A binding site made largely of loops poses a mixed chemical problem: a partner has to cover hydrophobic side chains while accommodating the charges and backbone groups between them. Here the site belongs to adenylyl-sulfate kinase from Acaryochloris marina, and the binder is a nanobody. All structures and binding effects described are computed; none is measured.

Target sequence: MIMKSSNVVWHKSTVTRQNRQEQNGHLSTILWFTGLSGAGKSTLAHTVEDALSKMNCRTFVIDGDNIRHGLCADLGFSSEDRVENIRRIGEVAKLFTEAGIIVLSAFISPFRADRDRVRELVPEGDFIEIYCQASLEVCEERDVKGLYKKARSGEIPNFTGISSPYEPPEEPEIIVKTGEDSLEVCAQQVIEFLQERGIVQPTSA

Starting nanobody: QLQLVESGGGLVQAGGSMRLSCAASRNIDDYTMGWHRQAPGKQRELVAKIYDGYTYYADSVKGRFTISRDNTKNTVYLQMNSLKVEDTAVYYCAAKLEGLPGGYWGQGTQVTVSS

Folding the sequences together gives this model.
Amino acid sequence: MIMKSSNVVWHKSTVTRQNRQEQNGHLSTILWFTGLSGAGKSTLAHTVEDALSKMNCRTFVIDGDNIRHGLCADLGFSSEDRVENIRRIGEVAKLFTEAGIIVLSAFISPFRADRDRVRELVPEGDFIEIYCQASLEVCEERDVKGLYKKARSGEIPNFTGISSPYEPPEEPEIIVKTGEDSLEVCAQQVIEFLQERGIVQPTSA
Amino acid sequence: QLQLVESGGGLVQAGGSMRLSCAASRNIDDYTMGWHRQAPGKQRELVAKIYDGYTYYADSVKGRFTISRDNTKNTVYLQMNSLKVEDTAVYYCAAKLEGLPGGYWGQGTQVTVSS
């Protein structure tokens, strides 16, 4: 081989996930919030993001509106479209972790199979399932938008927890009692878990 | 219960126009409304949807079909222009509240485009 004989060294280098985590001063992960409608998933996700941002972490909350109008705008209303929606969200979340970002997802995601599909996209430990535990009774009492009332009257079919199943995680990484504890306590519980796992630096004494 | 009833289907010659209507039995302000179609032997496919002023159209119908809604009448429309034989299908009105697994479907209306 004439041109490859002696002083040519071929280097392949890329900015790796580990490089990005070192630059950021924290690890990246997926925080996947699940629970019944009214269990406080979205509010908790944004509260956790705000706290992490104040700790100089790079974060992103995947917003349902941005998904509906962009990433999944072409998806229809079938069960197959629901599965594809979750698959796309999972792939985007995976890319955020490769970019060194702590990504937060607050979709109801009622079926274990859909959540497990996302878990399988990333290495062990990179998917942190956060179960926002609130009883159906508490969620119905909170019913700010009247959705539970509409579901009970039959106005909304296939409503999760009423006429469609919600499948709680069997082994979530974190259970937060959003039905009993304050938002601040629940958010602190998530932050402390991240610190214990070494994802985010401990708070200085 | 939200009920959706389609109307306006029928036979039309290629190049013609047709307007489908979908009357909802209740308020639809918070729903994503859409039209799907199913040709014989094919899977049901999304044609168009509308939510909060945003619209989406399948590539096969862009520029020819227009979805619109009149929330005061609880009605969704699909204006279909420059119809092709390939547009022959049963057209279904559908409604979904985003973030929830449940949704509503109409019975469908046949559209047949002859050459």

Numbering is sequential along each chain, not by an antibody scheme, and residues are the binder's unless marked as the target's. Each step is compared with the template, the best design so far.

Step 1. The Lys96Ile variant is predicted to keep its affinity. Both side chains at this CDR3 position rest against target Phe77, suggesting that the contact uses lysine's hydrocarbon stretch more than its charge. The starting design remains the template.

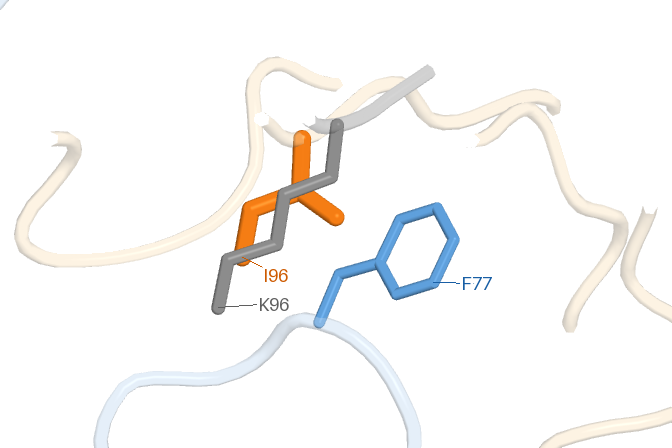
Lys96Ile beside target Phe77, with the old side chain in gray, the new one in orange and the target in blue. Each close-up shows one of several predicted models, with close polar atoms joined by dashes; some don't hold up in repeat predictions, and the text doesn't count them.

Step 2. After Tyr54Arg in CDR2 and Leu100Ser in CDR3, the binder is expected to bind more loosely, though with some doubt. Arginine keeps tyrosine's contact with target His69, but serine gives up leucine's contact with target Phe159 and finds no steady partner. Lost hydrophobic cover may be the cost, and the pair is dropped.

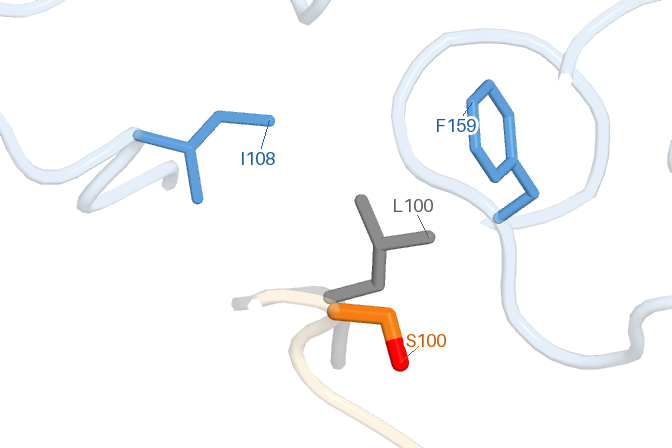
Leu100Ser with target Ile108 and Phe159.

Step 3. Relative to the template, Tyr54Arg with Leu100Met makes the modelled interaction neither stronger nor weaker. Arg54 hydrogen-bonds to target His69, and Met100 lies against target Phe159 and Thr160. Only position 100 differs from step 2, so a longer nonpolar chain seems preferable to serine in this background. The template stays.

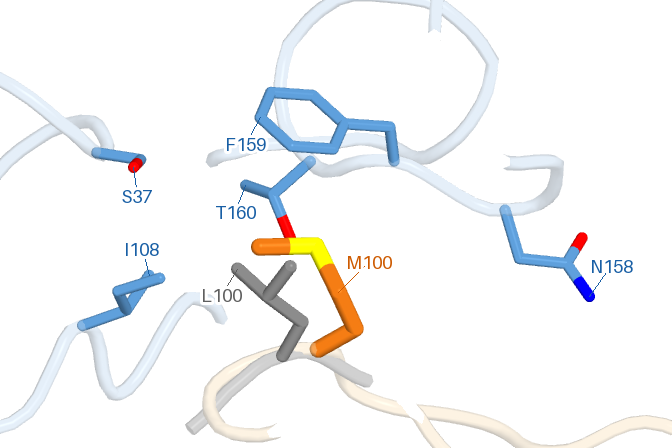
Leu100Met with target Asn158, Phe159 and Thr160.

Step 4. Predicted binding after Leu97Ile is on par with that of the template. This CDR3 residue still meets target Ile156 and now also reaches target Leu147. The aliphatic patch appears to accept either isomer, and leucine is retained.

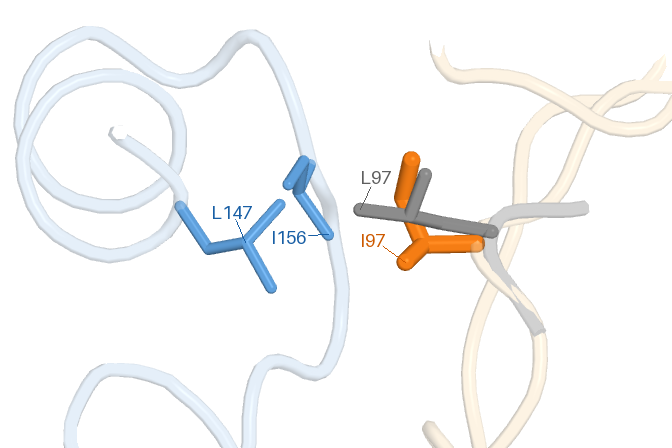
Leu97Ile with target Leu147 and Ile156.

Step 5. With Gly102Glu introduced in CDR3, computed affinity rises. Glycine only grazes target Asn158, whereas glutamate lies along target Ser78 and Ser79. Its neighbours gain backbone hydrogen bonds, Pro101 to target Arg82 and Gly103 to the backbone of target Phe77. Replacing a flexible glycine may both add surface and settle the loop. This variant becomes the template.

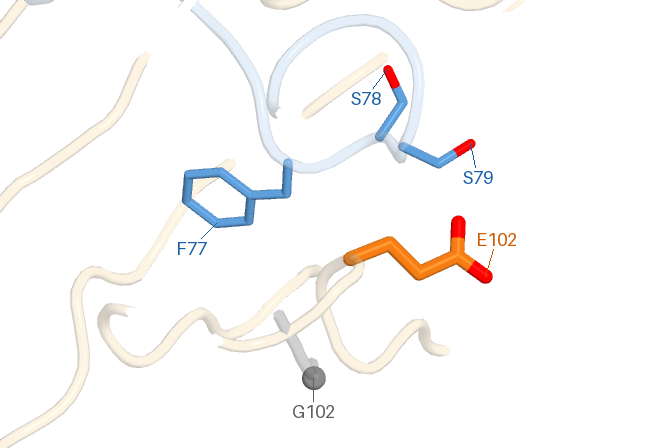
Gly102Glu with target Phe77, Ser78 and Ser79, the old binder laid onto the new pose.

Step 6. Leu100Ser, now alone, leaves predicted affinity as is. In this template leucine only brushes target Asn158, so there is probably little packing to lose, and serine hydrogen-bonds to the backbone of target Pro157 and Asn158. Leu100 stays.

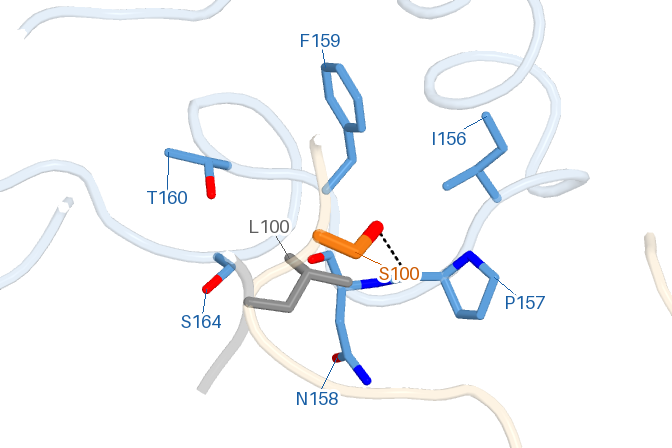
Leu100Ser with target Ile156 through Thr160.

Step 7. The variant with Pro101Leu and Glu102Ile suffers a large loss of predicted affinity. Leu101 touches target Pro110, Phe111 and Ser164 but lacks proline's backbone hydrogen bond to target Arg82, while Ile102 leaves target Ser78 and Ser79. The loop arrangement from step 5 seems partly undone, though either substitution could be responsible. Neither is kept.

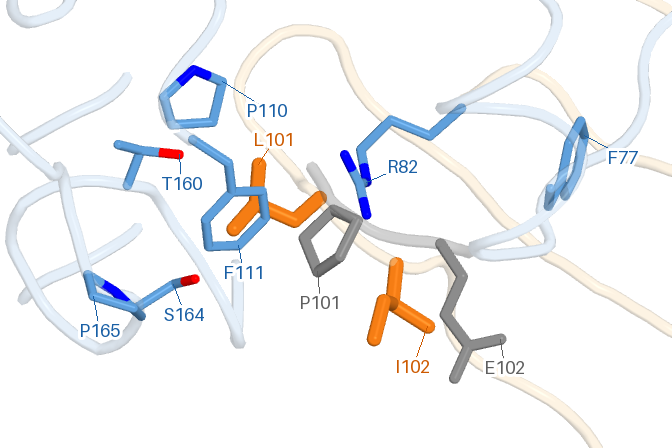
Pro101Leu and Glu102Ile with target Phe77, Arg82, Pro110, Phe111 and Ser164.

Step 8. After Gly34Ile in CDR1 and Tyr54Thr, the binder is expected to bind far more loosely. In the template, Gly34 sits at the edge of target Phe77 and Tyr54 meets target His69. The variant cannot be placed reliably on the target, so its contacts offer no explanation. Crowding by isoleucine is only a guess, and the pair is discarded.

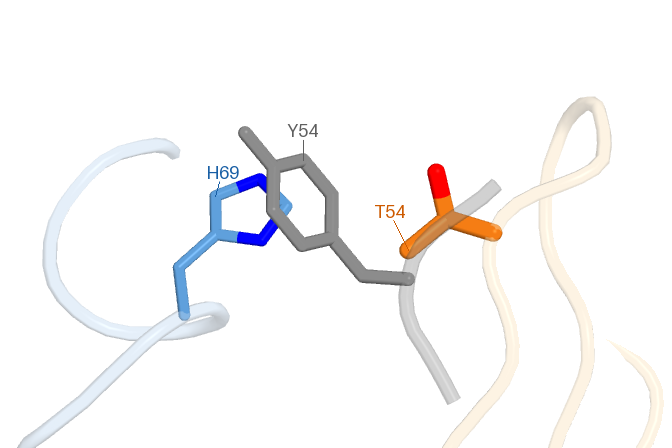
Tyr54Thr with target His69.

Step 9. Relative to the template, Glu102Leu makes no clear difference to the modelled interaction. Leucine loses target Ser78 but still touches target Ser79. The benefit in step 5 therefore probably does not require a negative charge. Glu102 is retained.

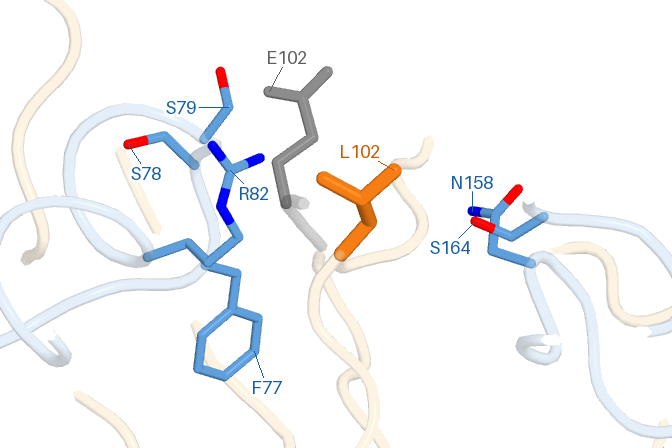
Glu102Leu with target Phe77, Ser78, Ser79 and Arg82.

Step 10. Predicted binding after Gly99Ala in CDR3 is far better than that of the template. Glycine scarcely reaches target Ile108; alanine sits against target Phe159, and its backbone hydrogen-bonds with target Thr160. The methyl group plausibly covers aromatic surface while restricting the loop to a shape suited to backbone pairing. The template now carries Ala99 and Glu102.

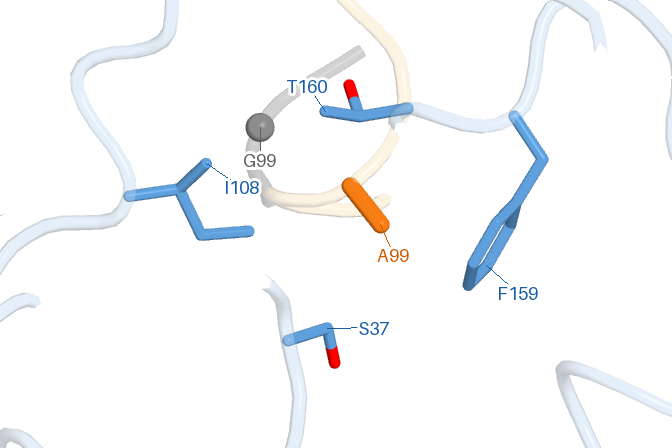
Gly99Ala with target Ile108, Phe159 and Thr160, the old binder laid onto the new pose.

Step 11. With Pro101Asp introduced, computed affinity holds steady. Aspartate replaces the backbone hydrogen bond to target Arg82 with a salt bridge and stays against target Phe111. Lys96 now lies near that same arginine, and repulsion may offset any gain. Proline stays.

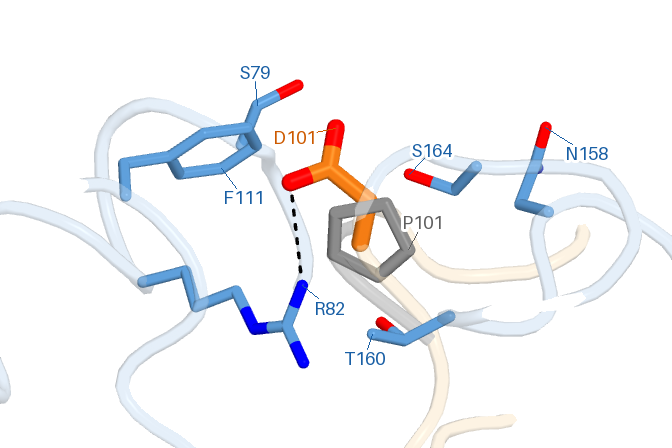
Pro101Asp with target Arg82, Phe111 and Asn158.

Step 12. Glu98Leu in CDR3 greatly weakens predicted affinity. Glutamate touches target Ile108 and hydrogen-bonds to its backbone. Leucine's side chain cannot make that bond and instead meets target Asp65 and Arg68, a charged setting that probably suits it poorly. The substitution is dropped.

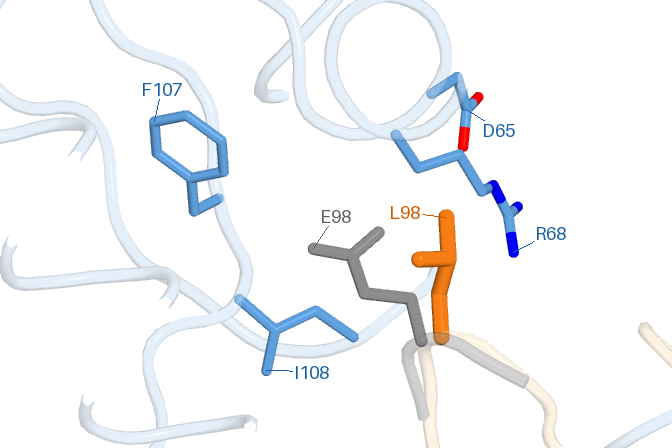
Glu98Leu with target Asp65, Arg68 and Ile108.

Step 13. The variant with Lys96Leu and Leu100Ser loses predicted affinity. Leu96 keeps target Phe77 and adds target Arg82, while position 100 trades contact with target Ile156 for hydrogen bonds to target Arg82 and Asn158. Between them, Glu98 lets go of target Ile108. That echoes step 12 and may explain the loss, without singling out either substitution. The template is unchanged.

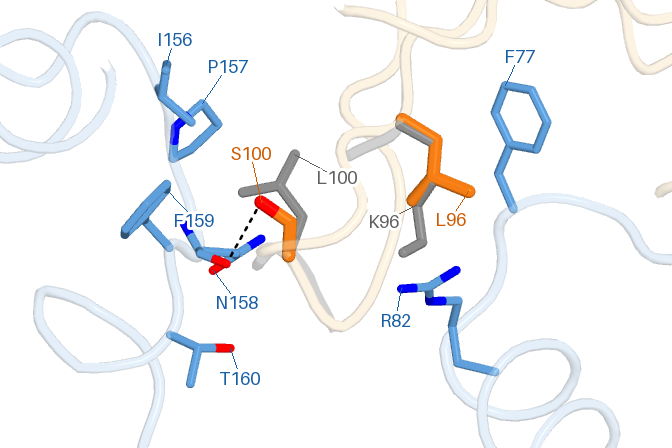
Lys96Leu and Leu100Ser with target Phe77, Arg82, Ile156 and Asn158.

Step 14. After Ala94Leu at the base of CDR3, the binder is expected to bind much more loosely. Leucine still touches target Phe77, but framework His36 loses its hydrogen bond to that residue's backbone, and framework Trp105 loses contact with it. The larger side chain appears to crowd a snug pocket. Alanine stays.

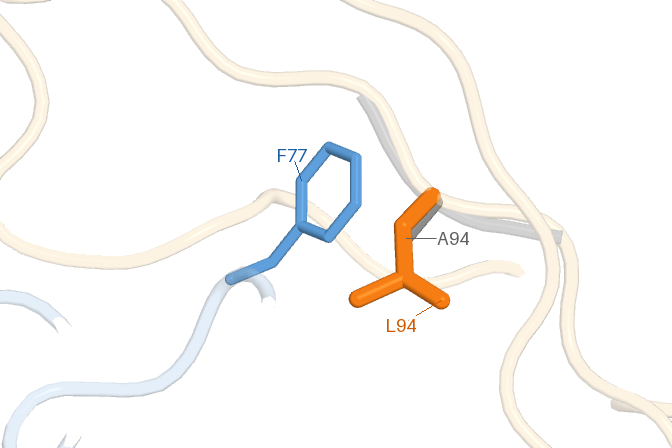
Ala94Leu with target Phe77.

Step 15. Relative to the template, Tyr51Gly in CDR2 makes the modelled interaction neither stronger nor weaker. Removing the ring ends this position's contacts with target Arg68 and His69, but Tyr54 picks up the arginine, perhaps compensating. Tyr51 is retained.

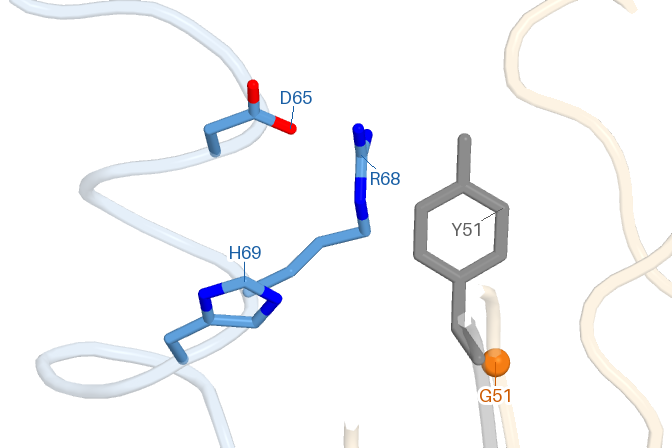
Tyr51Gly with target Asp65, Arg68 and His69.

Step 16. Predicted binding after Tyr31Met in CDR1 matches that of the template. Tyrosine only skims target Ile156 and methionine makes no lasting contact, as expected of a peripheral position. The template stays.

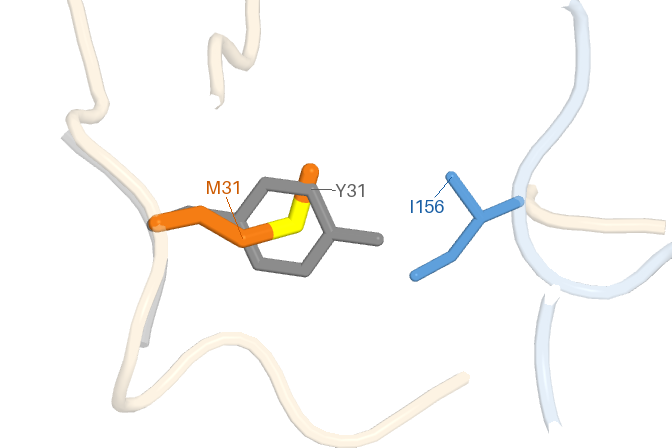
Tyr31Met with target Ile156.

Step 17. With Tyr54Ile and Lys96Leu introduced, computed affinity holds steady. The new side chains preserve the contacts with target His69 and Phe77, respectively. Unlike in step 13, Glu98 stays on target Ile108, so Leu96 need not disturb it. The pair is not carried forward.

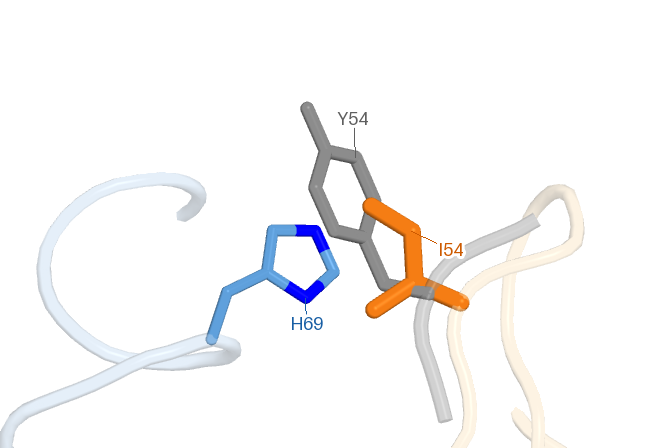
Tyr54Ile with target His69.

Step 18. Tyr54Arg with Ala99Glu slightly improves predicted affinity. Arg54 keeps the contact with target His69. Glu99 preserves alanine's interactions with target Phe159 and Thr160, and adds contact with target Ile108, a hydrogen bond to target Ser37 and a salt bridge with target Lys145. These make Glu99 a plausible source of the gain, although it is not tested alone. Both substitutions enter the template.

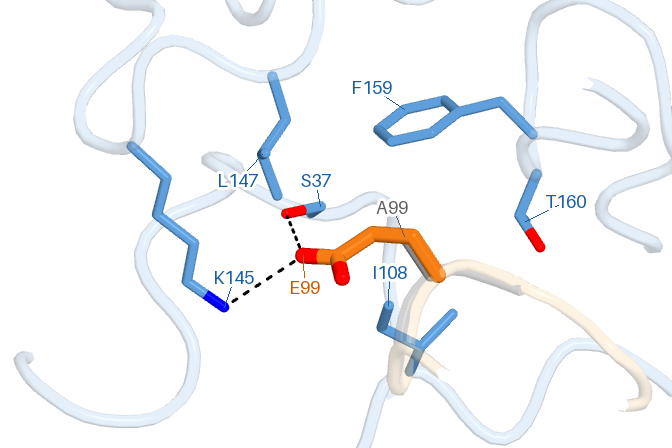
Ala99Glu with target Ser37, Ile108, Lys145, Phe159 and Thr160.

The best design overall carries Tyr54Arg, Gly99Glu and Gly102Glu, and is predicted to bind far better than the starting nanobody.

Final sequence: QLQLVESGGGLVQAGGSMRLSCAASRNIDDYTMGWHRQAPGKQRELVAKIYDGRTYYADSVKGRFTISRDNTKNTVYLQMNSLKVEDTAVYYCAAKLEELPEGYWGQGTQVTVSS

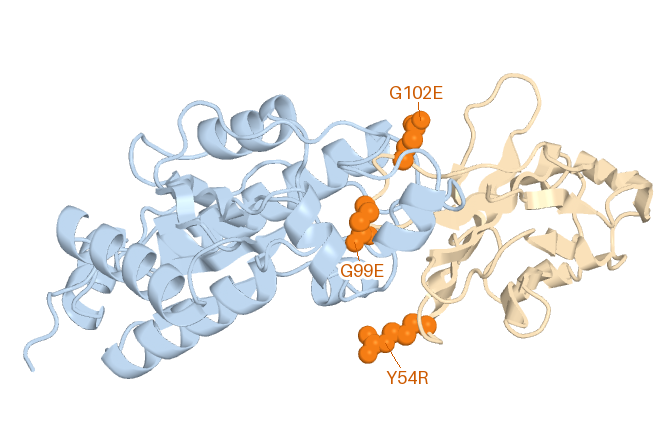
The final complex, with the target in pale blue, the binder in pale orange and the side chains from Tyr54Arg, Gly99Glu and Gly102Glu as orange spheres.

The predictions favor a binder that fits closely around target Phe77, using Thr32, His36, Lys49, Ala94, Lys96 and Trp105. Position 94 is best kept small, while position 96 seems mainly to need an aliphatic stretch.

They also favor a CDR3 whose backbone hydrogen-bonds to the target, with side chains in place of glycine at 99 and 102. Alanine at 99 suffices to engage target Phe159 and Thr160, and glutamate also reaches target Ser37 and Lys145. At 102, either glutamate or leucine serves beside target Ser79. Position 98 appears to need a hydrogen-bond acceptor for the backbone of target Ile108, and position 101 works with proline or aspartate, both of which engage target Arg82. Positions 31, 51, 54 and 97 allow some variation, while tolerance of serine at 100 depends on the surrounding sequence.

The predictions argue against leucine at 94 or 98, and against the pairs Pro101Leu with Glu102Ile, Gly34Ile with Tyr54Thr, and Lys96Leu with Leu100Ser.